The target is a two-component system response regulator from Desulfuromonas sp.

Target sequence: MERSRWPGMVRQLMAKTVLVVDDSASTRQTVTFVLGRSGYSVVAAIDGIDALRKIAEEPIDLIVTEVNMPNLSGVDFVEEVRKSEGCVDIPVIVLTIENDQKVRKRMKQLDCADWLEKPLKTESLLSSVESALANSGGKH

Starting nanobody, numbered sequentially along the chain: QVQLQESGGGLVQAGGSLRLSCAASGSIFSRNVLTWYRQAPGKQREWVATMAGGKGKFYASSVEGRFTLSRDNAKNTVYLQMNSLKPEDTAVYYCNLFQRGADYWGQGTQVTVSS

Structure prediction before any mutation:
């Protein structure tokens, strides 16, 4: 006897919302697919300015961001998040090809939860997201 | 539907000041993101400053320390105070409001800084 499942709608009642910030369309699509299959709601932004716009429109539970983007960089974006009332504690995961240790150290100082190197590894992303959300939810 | 109108542009000598206004005809929520862009002749539109919904204020490095954002909610207006103006600040300045998933643009106001 086969279990029947409603199409993917069941998970939306309990979904956490992840904001993915990356100027690469393929990265935004891949992260959306990977996290969406695991029951997350995903909002995408093309740079740091767009990300600020998206945070203003809806509650975001976790951010996955590139570093190098046009207009407002990932570092400057995260600095704003850490200074904004209501947003200071949102966990941030960096997903980037950037390997400069000064940048990595600066993001650590901004309390980023993890640093993931591209190319994207599905299990690493999912593990990082789950861990970051678990730590954030336990602090209140 | 929101409509935006910029004003306050004009001709000013280097070192002078101007205050640009972006007045909205519709309701502005306190969490909206308002951004100033500028475009000089023959150049791409460039980001100048953003007032984020959490009241964070961001400036392009070329204007930081000289330009200041402020907001008057009663007048539904955001201001860009431009001090210590330089000839390279010459451009048409546009305000942009992002609201409910859509971008709204003003018509632009010309700023001309003579040496």
């Amino acid at each position: 006897m086969e279990r029947s499942r409603w199409p993917g709608m069941v998970r939306q009642l309990m979904a956490k919302t992840v904001l993915v910030v990356d100027d690469s369309a393929s990265t935004r699509q891949t992260v959306t697919f990977v996290l969406g299959r695991s029951g997350y709601s995903v909002v995408a932004a093309i740079d740091g300015i767009d990300a600020l716009r998206k945070i203003a429109e809806e509650p975001i539970d976790l951010i996955v961001t590139e570093v190098n983007m046009p207009n407002l960089s990932g570092v400057d974006f995260v600095e704003e998040v850490r200074k904004s009332e209501g947003c200071v504690d949102i966990p941030v995961i960096v997903l980037t090809i950037e390997n400069d240790q000064k940048v990595r150290k600066r993001m650590k100082q901004l309390d980023c939860a993890d640093w993931l190197e591209k190319p994207l590894k599905t299990e690493s992303l999912l593990s990082s997201v789950e861990s970051a959300l678990a730590n954030s939810g336990g602090k209140h | 539907q929101v409509q935006l109108q910029e004003s306050g542009g004009g001709l000013v000598q280097a070192g002078g000041s101007l205050r640009l206004s972006c007045a909205a005809s519709g309701s502005i929520f306190s969490r909206n993101v308002l951004t100033w862009y500028r475009q000089a002749p023959g150049k791409q539109r460039e980001w100048v400053a953003t007032m984020a919904g959490g009241k964070g204020k961001f400036y392009a490095s070329s204007v930081e320390g000289r330009f200041t954002l402020s907001r008057d909610n009663a007048k539904n207006t955001v201001y860009l105070q431009m001090n210590s103006l330089k000839p390279e600040d010459t451009a048409v300045y546009y305000c942009n409001l992002f609201q409910r998933g859509a971008d709204y643009w003003g018509q632009g106001t010309q700023v001309t800084v003579s040496s």

All structures and effects here come from computation; none is measured by experiment.

The first variant changes binder arginine 31 to lysine in CDR1, where the arginine only grazes target Ala56. Put simply, the substitution is predicted to leave the binder sticking about as before. Lys31 grazes the same alanine, so one long cation seems as good as another here. The starting design remains the parent.

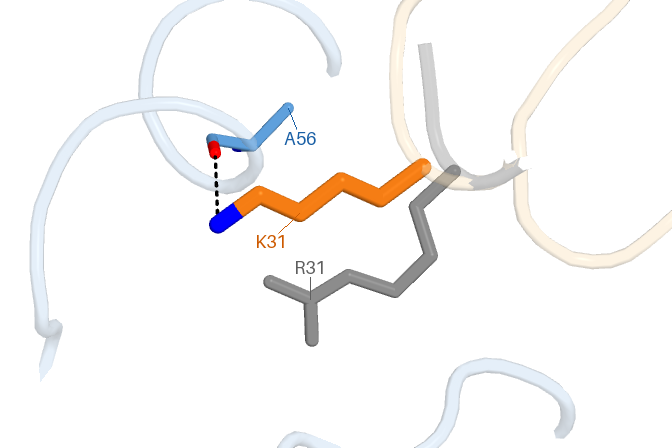
Arginine 31 (gray) to lysine (orange) beside target Ala56 (blue), with the old binder laid onto the new pose. Each close-up shows one of several predicted models, with close polar atoms joined by dashes; the text counts only contacts that most of the models share.

Next is glycine 56 to tyrosine in CDR2, where the glycine lightly touches target Glu80. In this variant, the binder's predicted hold on the target is far weaker, and the parent stays. No reliable bound pose emerges. The loop may lack room for a ring, or need a backbone conformation that only glycine adopts easily.

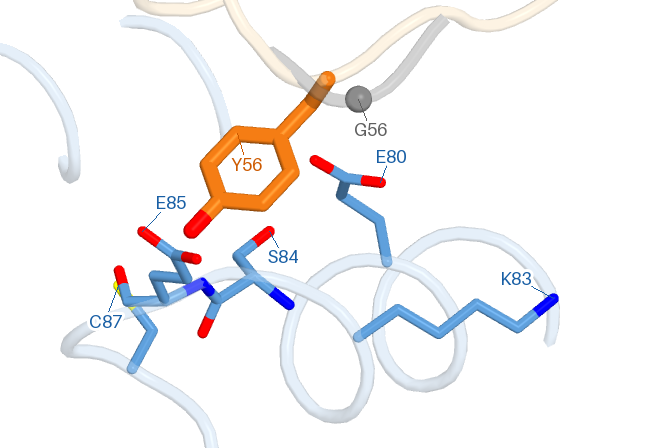
Glycine 56 to tyrosine, laid onto the parent's pose, near target Glu80, Lys83 and Ser84.

Valine 33 to tyrosine alters a CDR1 residue that rests against target Leu52 and Arg53. The predicted consequence is greatly weakened binding, so valine is kept. The variant cannot be placed with confidence; a compact valine probably fits against this helix where a long aromatic group does not.

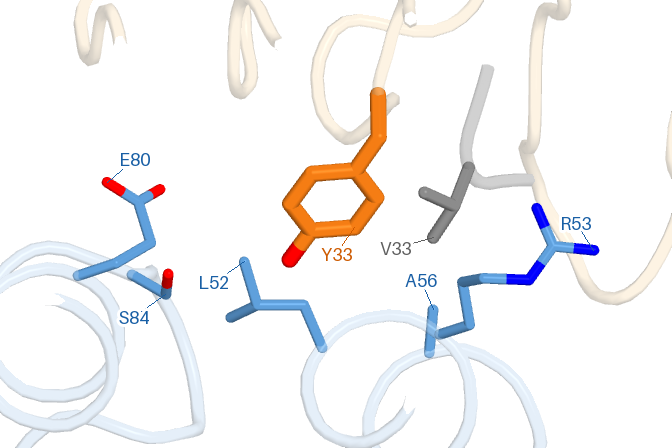
Valine 33 to tyrosine, with target Leu52, Arg53 and Ala56.

One variant combines arginine 31 to methionine, glycine 56 to leucine and phenylalanine 58 to lysine. The first two old residues brush target Ala56 and Glu80, respectively, while Phe58 in CDR2 lies against target Leu72 and Glu80. Together, the substitutions are expected to make the binder stick much less tightly, and none is kept. The pose is uncertain, and losing either the ring or the glycine could be responsible.

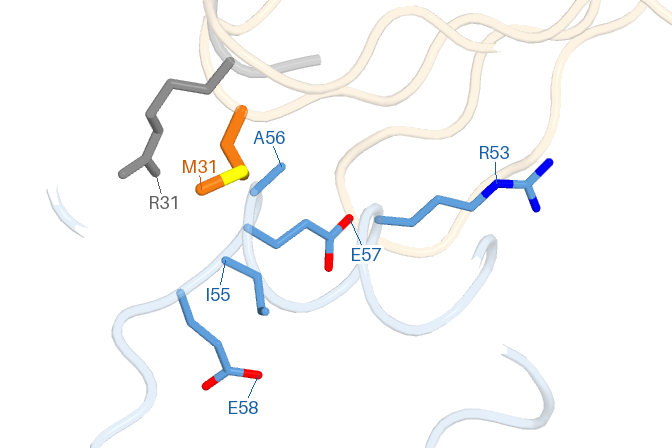
Arginine 31 to methionine, superposed on the parent's pose, near target Ile55, Ala56 and Glu57.

Arginine 31 to glycine removes the side chain of the residue that skims target Ala56. In this variant, the modelled hold is essentially unchanged, and the parent stands. Gly31 still skims that alanine, suggesting that the arginine side chain contributes little in this parent.

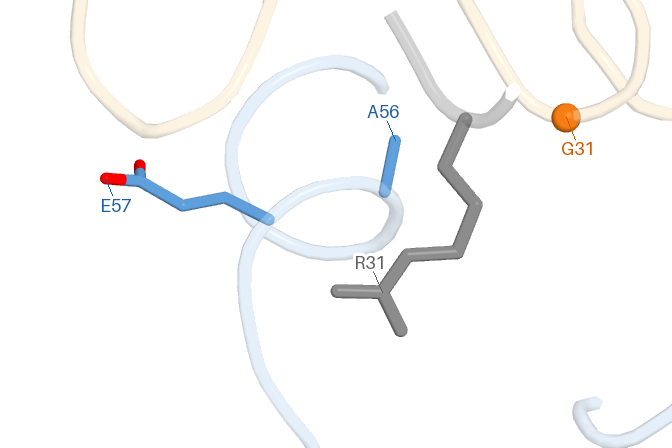
Arginine 31 to glycine, with target Ala56 and Glu57.

Valine 33 to arginine comes with phenylalanine 58 to valine. The original valine meets target Leu52 and Arg53, and the phenylalanine covers target Leu72 and Glu80. The computed consequence is much weaker binding, and the pair is dropped. There is no dependable pose to inspect, but an arginine could repel target Arg53, and a valine could leave target Leu72 poorly covered.

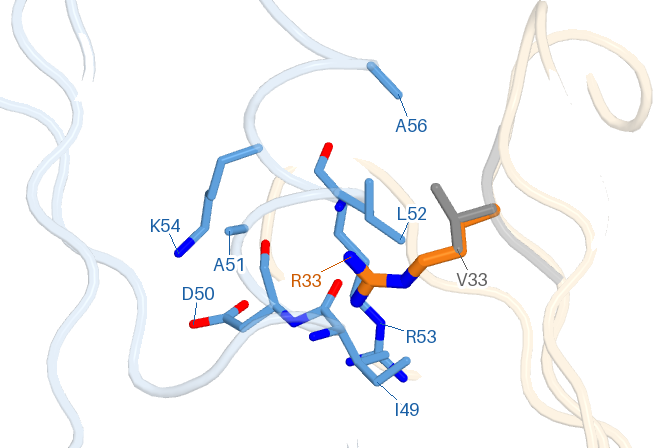
Valine 33 to arginine, laid onto the parent's pose, near target Leu52 and Arg53.

Phenylalanine 58 to tyrosine adds a hydroxyl to the ring lying on target Leu72 and Glu80. Put simply, this is predicted to make the binder stick more tightly, and the variant becomes the parent. Tyr58 keeps both contacts, reaches target Asp76 and forms a hydrogen bond to target Glu80. Tyrosine plausibly suits a patch where a leucine borders acidic residues, offering a ring to the one and a donor to the others.

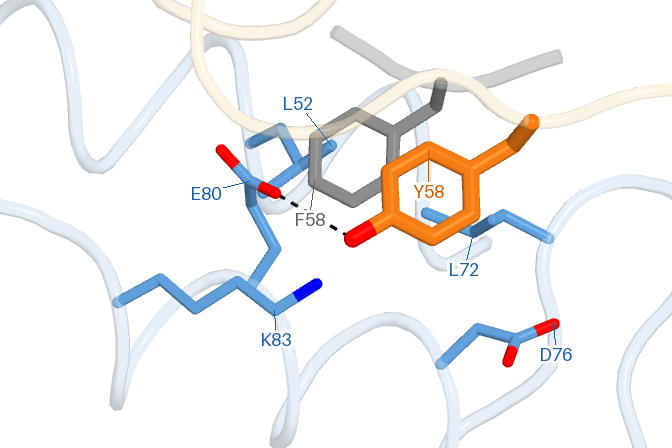
Phenylalanine 58 to tyrosine, with target Leu72, Asp76 and Glu80.

Threonine 35 to leucine is then paired with tyrosine 58 to asparagine. Thr35 in CDR1 just reaches target Ile49, while Tyr58 engages target Leu72, Asp76 and Glu80. In this variant, the predicted hold is far weaker, so the parent stays. No convincing complex forms in the model. Asparagine can donate a hydrogen bond but probably cannot replace the ring's reach and surface, although the leucine may share the blame.

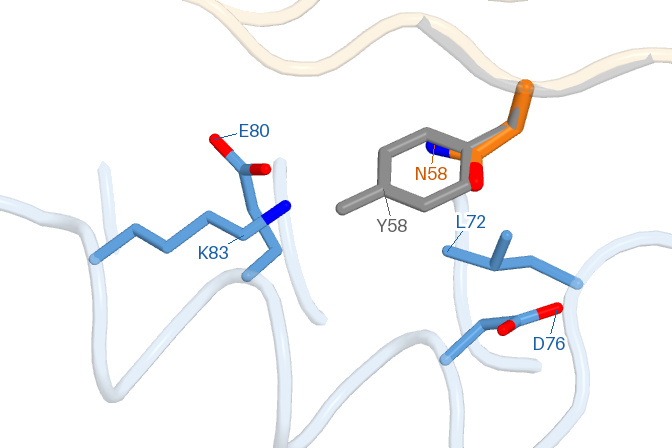
Tyrosine 58 to asparagine, superposed on the parent's pose, near target Leu72, Asp76 and Glu80.

The next variant carries glycine 56 to asparagine and, in CDR3, glycine 101 to threonine and aspartate 103 to glutamine. In the current parent, the glycines make backbone hydrogen bonds to target Glu80 and Glu57, respectively, and Asp103 forms a salt bridge with target Arg53. The expected consequence is sharply weakened binding, and all three are discarded. The pose is unresolved. Neutral glutamine cannot keep a salt bridge, and either glycine replacement might distort its loop.

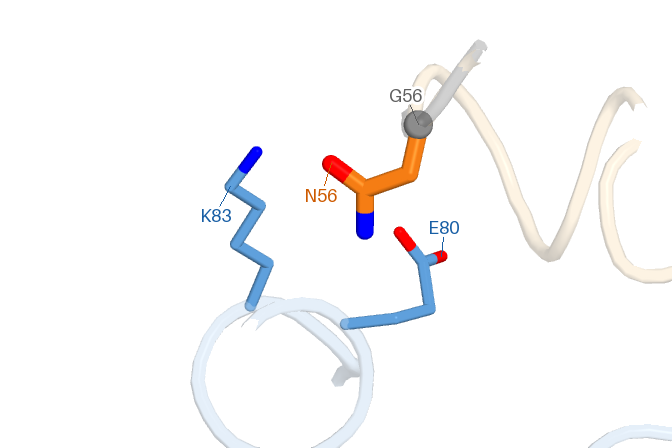
Glycine 56 to asparagine, laid onto the parent's pose, near target Glu80 and Lys83.

Threonine 35 to leucine returns, now with lysine 55 to arginine and glycine 56 to lysine in CDR2. Thr35 brushes target Ile49, Lys55 brushes target Glu80, and the Gly56 backbone bonds to that same glutamate. This set is predicted to make the binder stick far less tightly, and it is left behind. No trustworthy pose results. Added positive charge might seem attractive near a glutamate, but a glycine backbone may matter more; the leucine also remains a suspect.

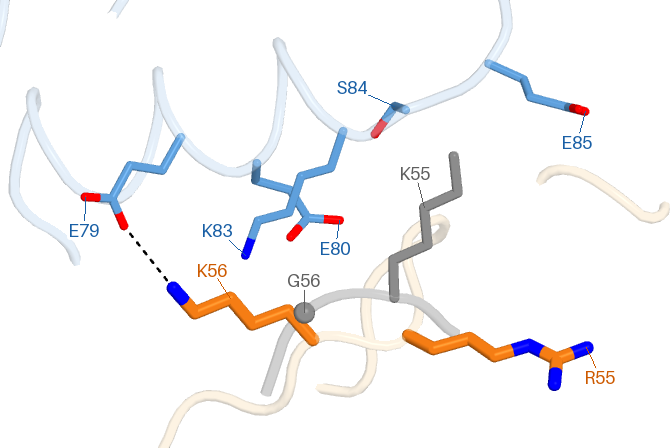
Glycine 56 to lysine and lysine 55 to arginine, with target Glu79, Glu80 and Lys83.

Aspartate 103 to tyrosine, made alone, replaces the salt-bridge partner of target Arg53. In this variant, the computed hold is much weaker, so aspartate stays. The model finds no settled placement. This parent probably depends on the negative charge there, or cannot accommodate the ring.

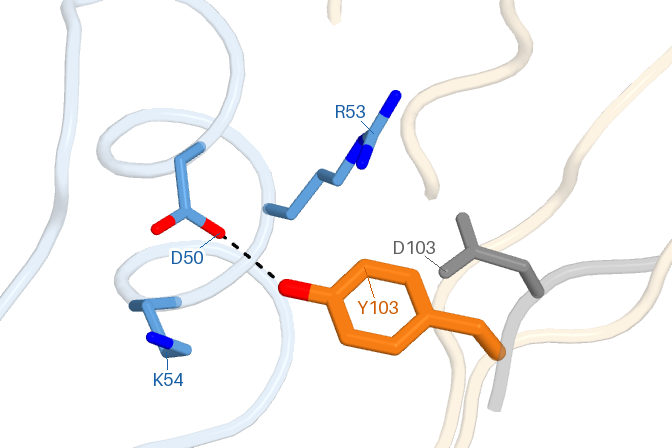
Aspartate 103 to tyrosine, with target Asp50, Arg53 and Lys54.

Asparagine 32 to phenylalanine is tried with lysine 55 to glycine. Asn32 in CDR1 has no consistent contact with the target, and Lys55 only grazes target Glu80. The predicted consequence is strengthened binding, making this the new parent. Phe32 likewise finds no regular partner, Gly55 still grazes the glutamate, and a hydrogen bond from binder Tyr37 to target Arg53 disappears. These contacts do not explain the gain, and neither substitution can be credited alone.

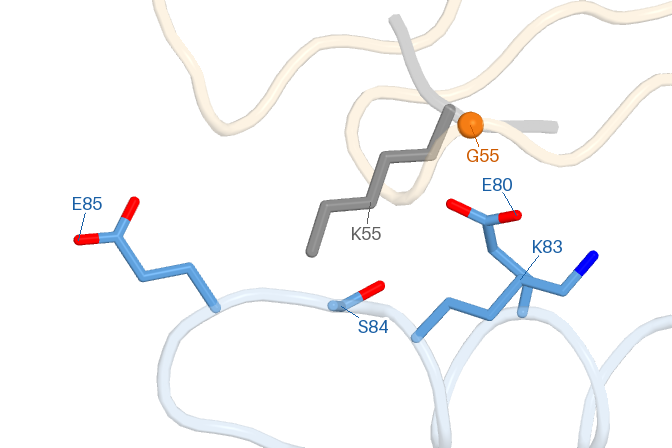
Lysine 55 to glycine, with target Glu80, Lys83 and Ser84.

Glycine 56 to arginine is combined with asparagine 96 to tyrosine. Gly56 bonds through its backbone to target Glu80, and Asn96 in CDR3 lightly touches target Arg53. Put simply, the pair is expected to make the binder stick much less tightly, and it is not retained. Without a credible pose the cause is uncertain, but the result fits the earlier Gly56 replacements, and Tyr96 may add crowding.

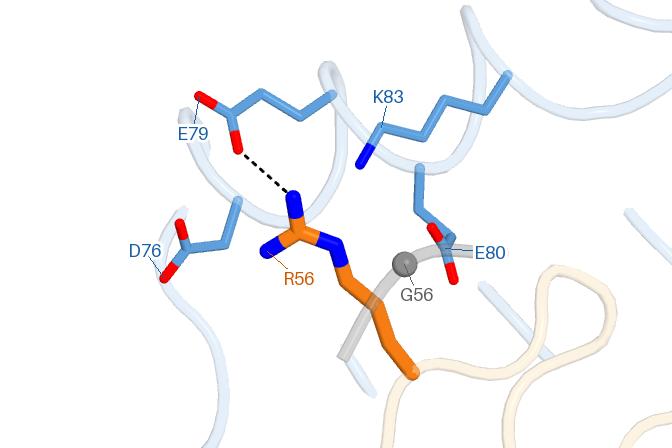
Glycine 56 to arginine, with target Asp76, Glu79 and Glu80.

Three CDR2 substitutions come together: threonine 50 to methionine, glycine 53 to serine and glycine 54 to arginine. Thr50 sits against target Ile49, Gly53 skims target Glu80, and Gly54 makes a backbone hydrogen bond to that glutamate. In this variant, the modelled hold is far weaker, and the parent stands. The binder has no well-defined position. All three residues grow, which may keep the loop from approaching the target closely.

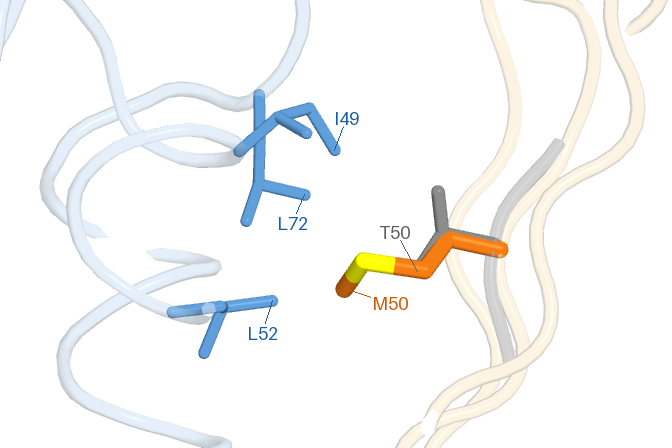
Threonine 50 to methionine, superposed on the parent's pose, near target Ile49, Leu52 and Leu72.

Another variant joins glycine 54 to valine, asparagine 96 to serine and glycine 101 to methionine. The Gly54 backbone bonds to target Glu80, while Asn96 and Gly101 make only glancing contact in this parent, with target Arg53 and Glu57, respectively. The computed consequence is greatly weakened binding, and none is carried forward. No reliable pose is found. A branched valine could disturb the CDR2 turn, though the CDR3 changes may matter as much.

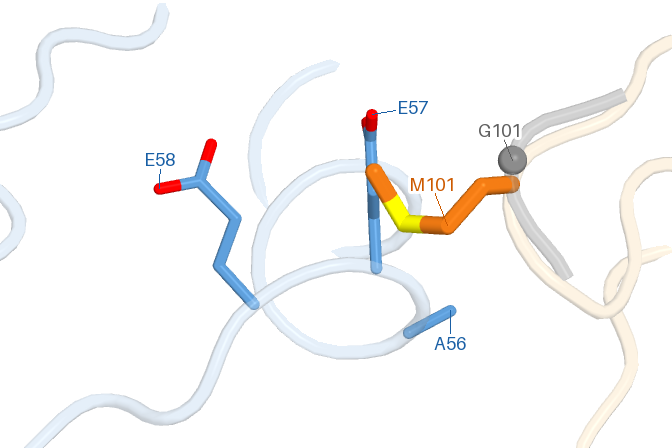
Glycine 101 to methionine, laid onto the parent's pose, near target Ala56, Glu57 and Glu58.

Arginine 31 to lysine reappears, with arginine 100 to lysine and alanine 102 to glycine in CDR3. In this parent, Arg31 forms hydrogen bonds to the backbone of target Ile55 and Glu85, while Arg100 and Ala102 have no persistent target contact. Together, the substitutions are predicted to make the binder stick far more tightly, and all three are kept. Lys31 gives up those hydrogen bonds and settles against target Ala56, Lys100 brushes target Ala56 and Glu57, and Gly102 has no stable partner. The contacts alone do not account for so large a gain. Slimmer side chains and a more flexible CDR3 may let the loops seat better, but no single substitution can be credited.

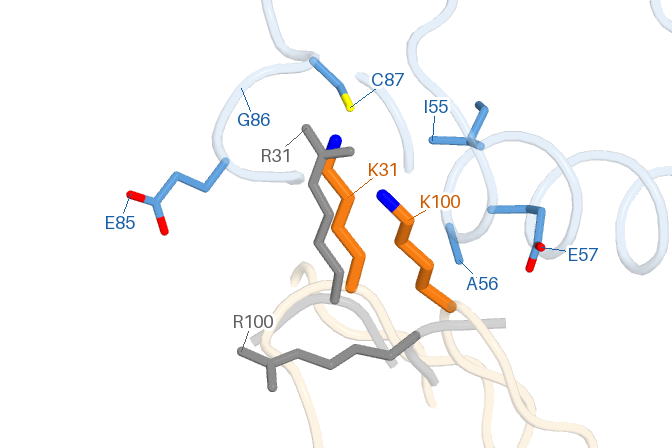
Arginine 31 to lysine and arginine 100 to lysine, with target Ile55, Ala56, Glu57 and Glu85.

That variant is the best design overall, with a confidently modelled interface and predicted binding far stronger than at the start. It differs from the starting nanobody in carrying Lys31, Phe32, Gly55, Tyr58, Lys100 and Gly102.

Final sequence: QVQLQESGGGLVQAGGSLRLSCAASGSIFSKFVLTWYRQAPGKQREWVATMAGGGGKYYASSVEGRFTLSRDNAKNTVYLQMNSLKPEDTAVYYCNLFQKGGDYWGQGTQVTVSS

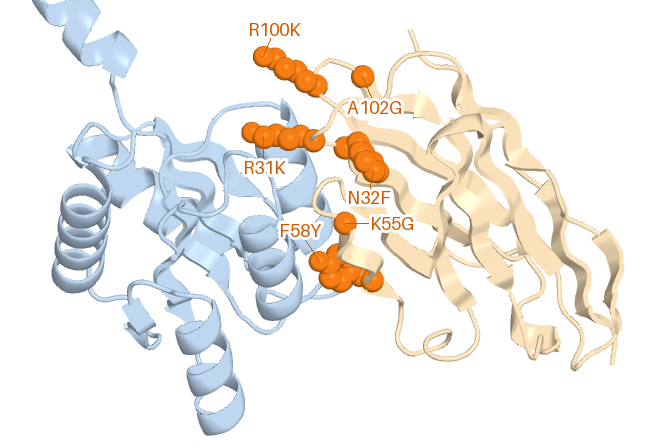
The final complex, with the target pale blue, the binder pale orange and the side chains that differ from the start as orange spheres.

Against this target, the predictions favor a close fit over the hydrophobic residues and hydrogen-bond donors facing the acidic ones. Binder Trp47, in the framework, covers target Ile49, Asn71 and Leu72, with binder Thr50 also against the isoleucine. Position 33 does well with a compact valine against target Leu52 and Arg53. Position 58 favors tyrosine, the one gain traced to a single substitution, with its ring on target Leu72 and a hydrogen bond to target Glu80. Around that glutamate, CDR2 appears to need small residues: Ala52 rests against it, and Gly54 and Gly56 bond to it through their backbones.

Along the helix bearing target Arg53, binder Asn96 bonds to the arginine, Phe98 lies against it and target Ala56, Lys31 meets the same alanine, and the Gly101 backbone bonds to target Glu57. Binder Asp103 seems worth keeping, although its early salt bridge is not among the final design's main contacts.

The predictions disfavor tyrosine at binder positions 33, 56 and 103, each tested alone. With less certainty, since the evidence comes from combined substitutions, they also warn against other side chains at 56, replacing Gly54 or Gly101, and removing the ring at 58. The room for change appears to lie at the binder's more lightly engaged positions, 31, 32, 55, 100 and 102.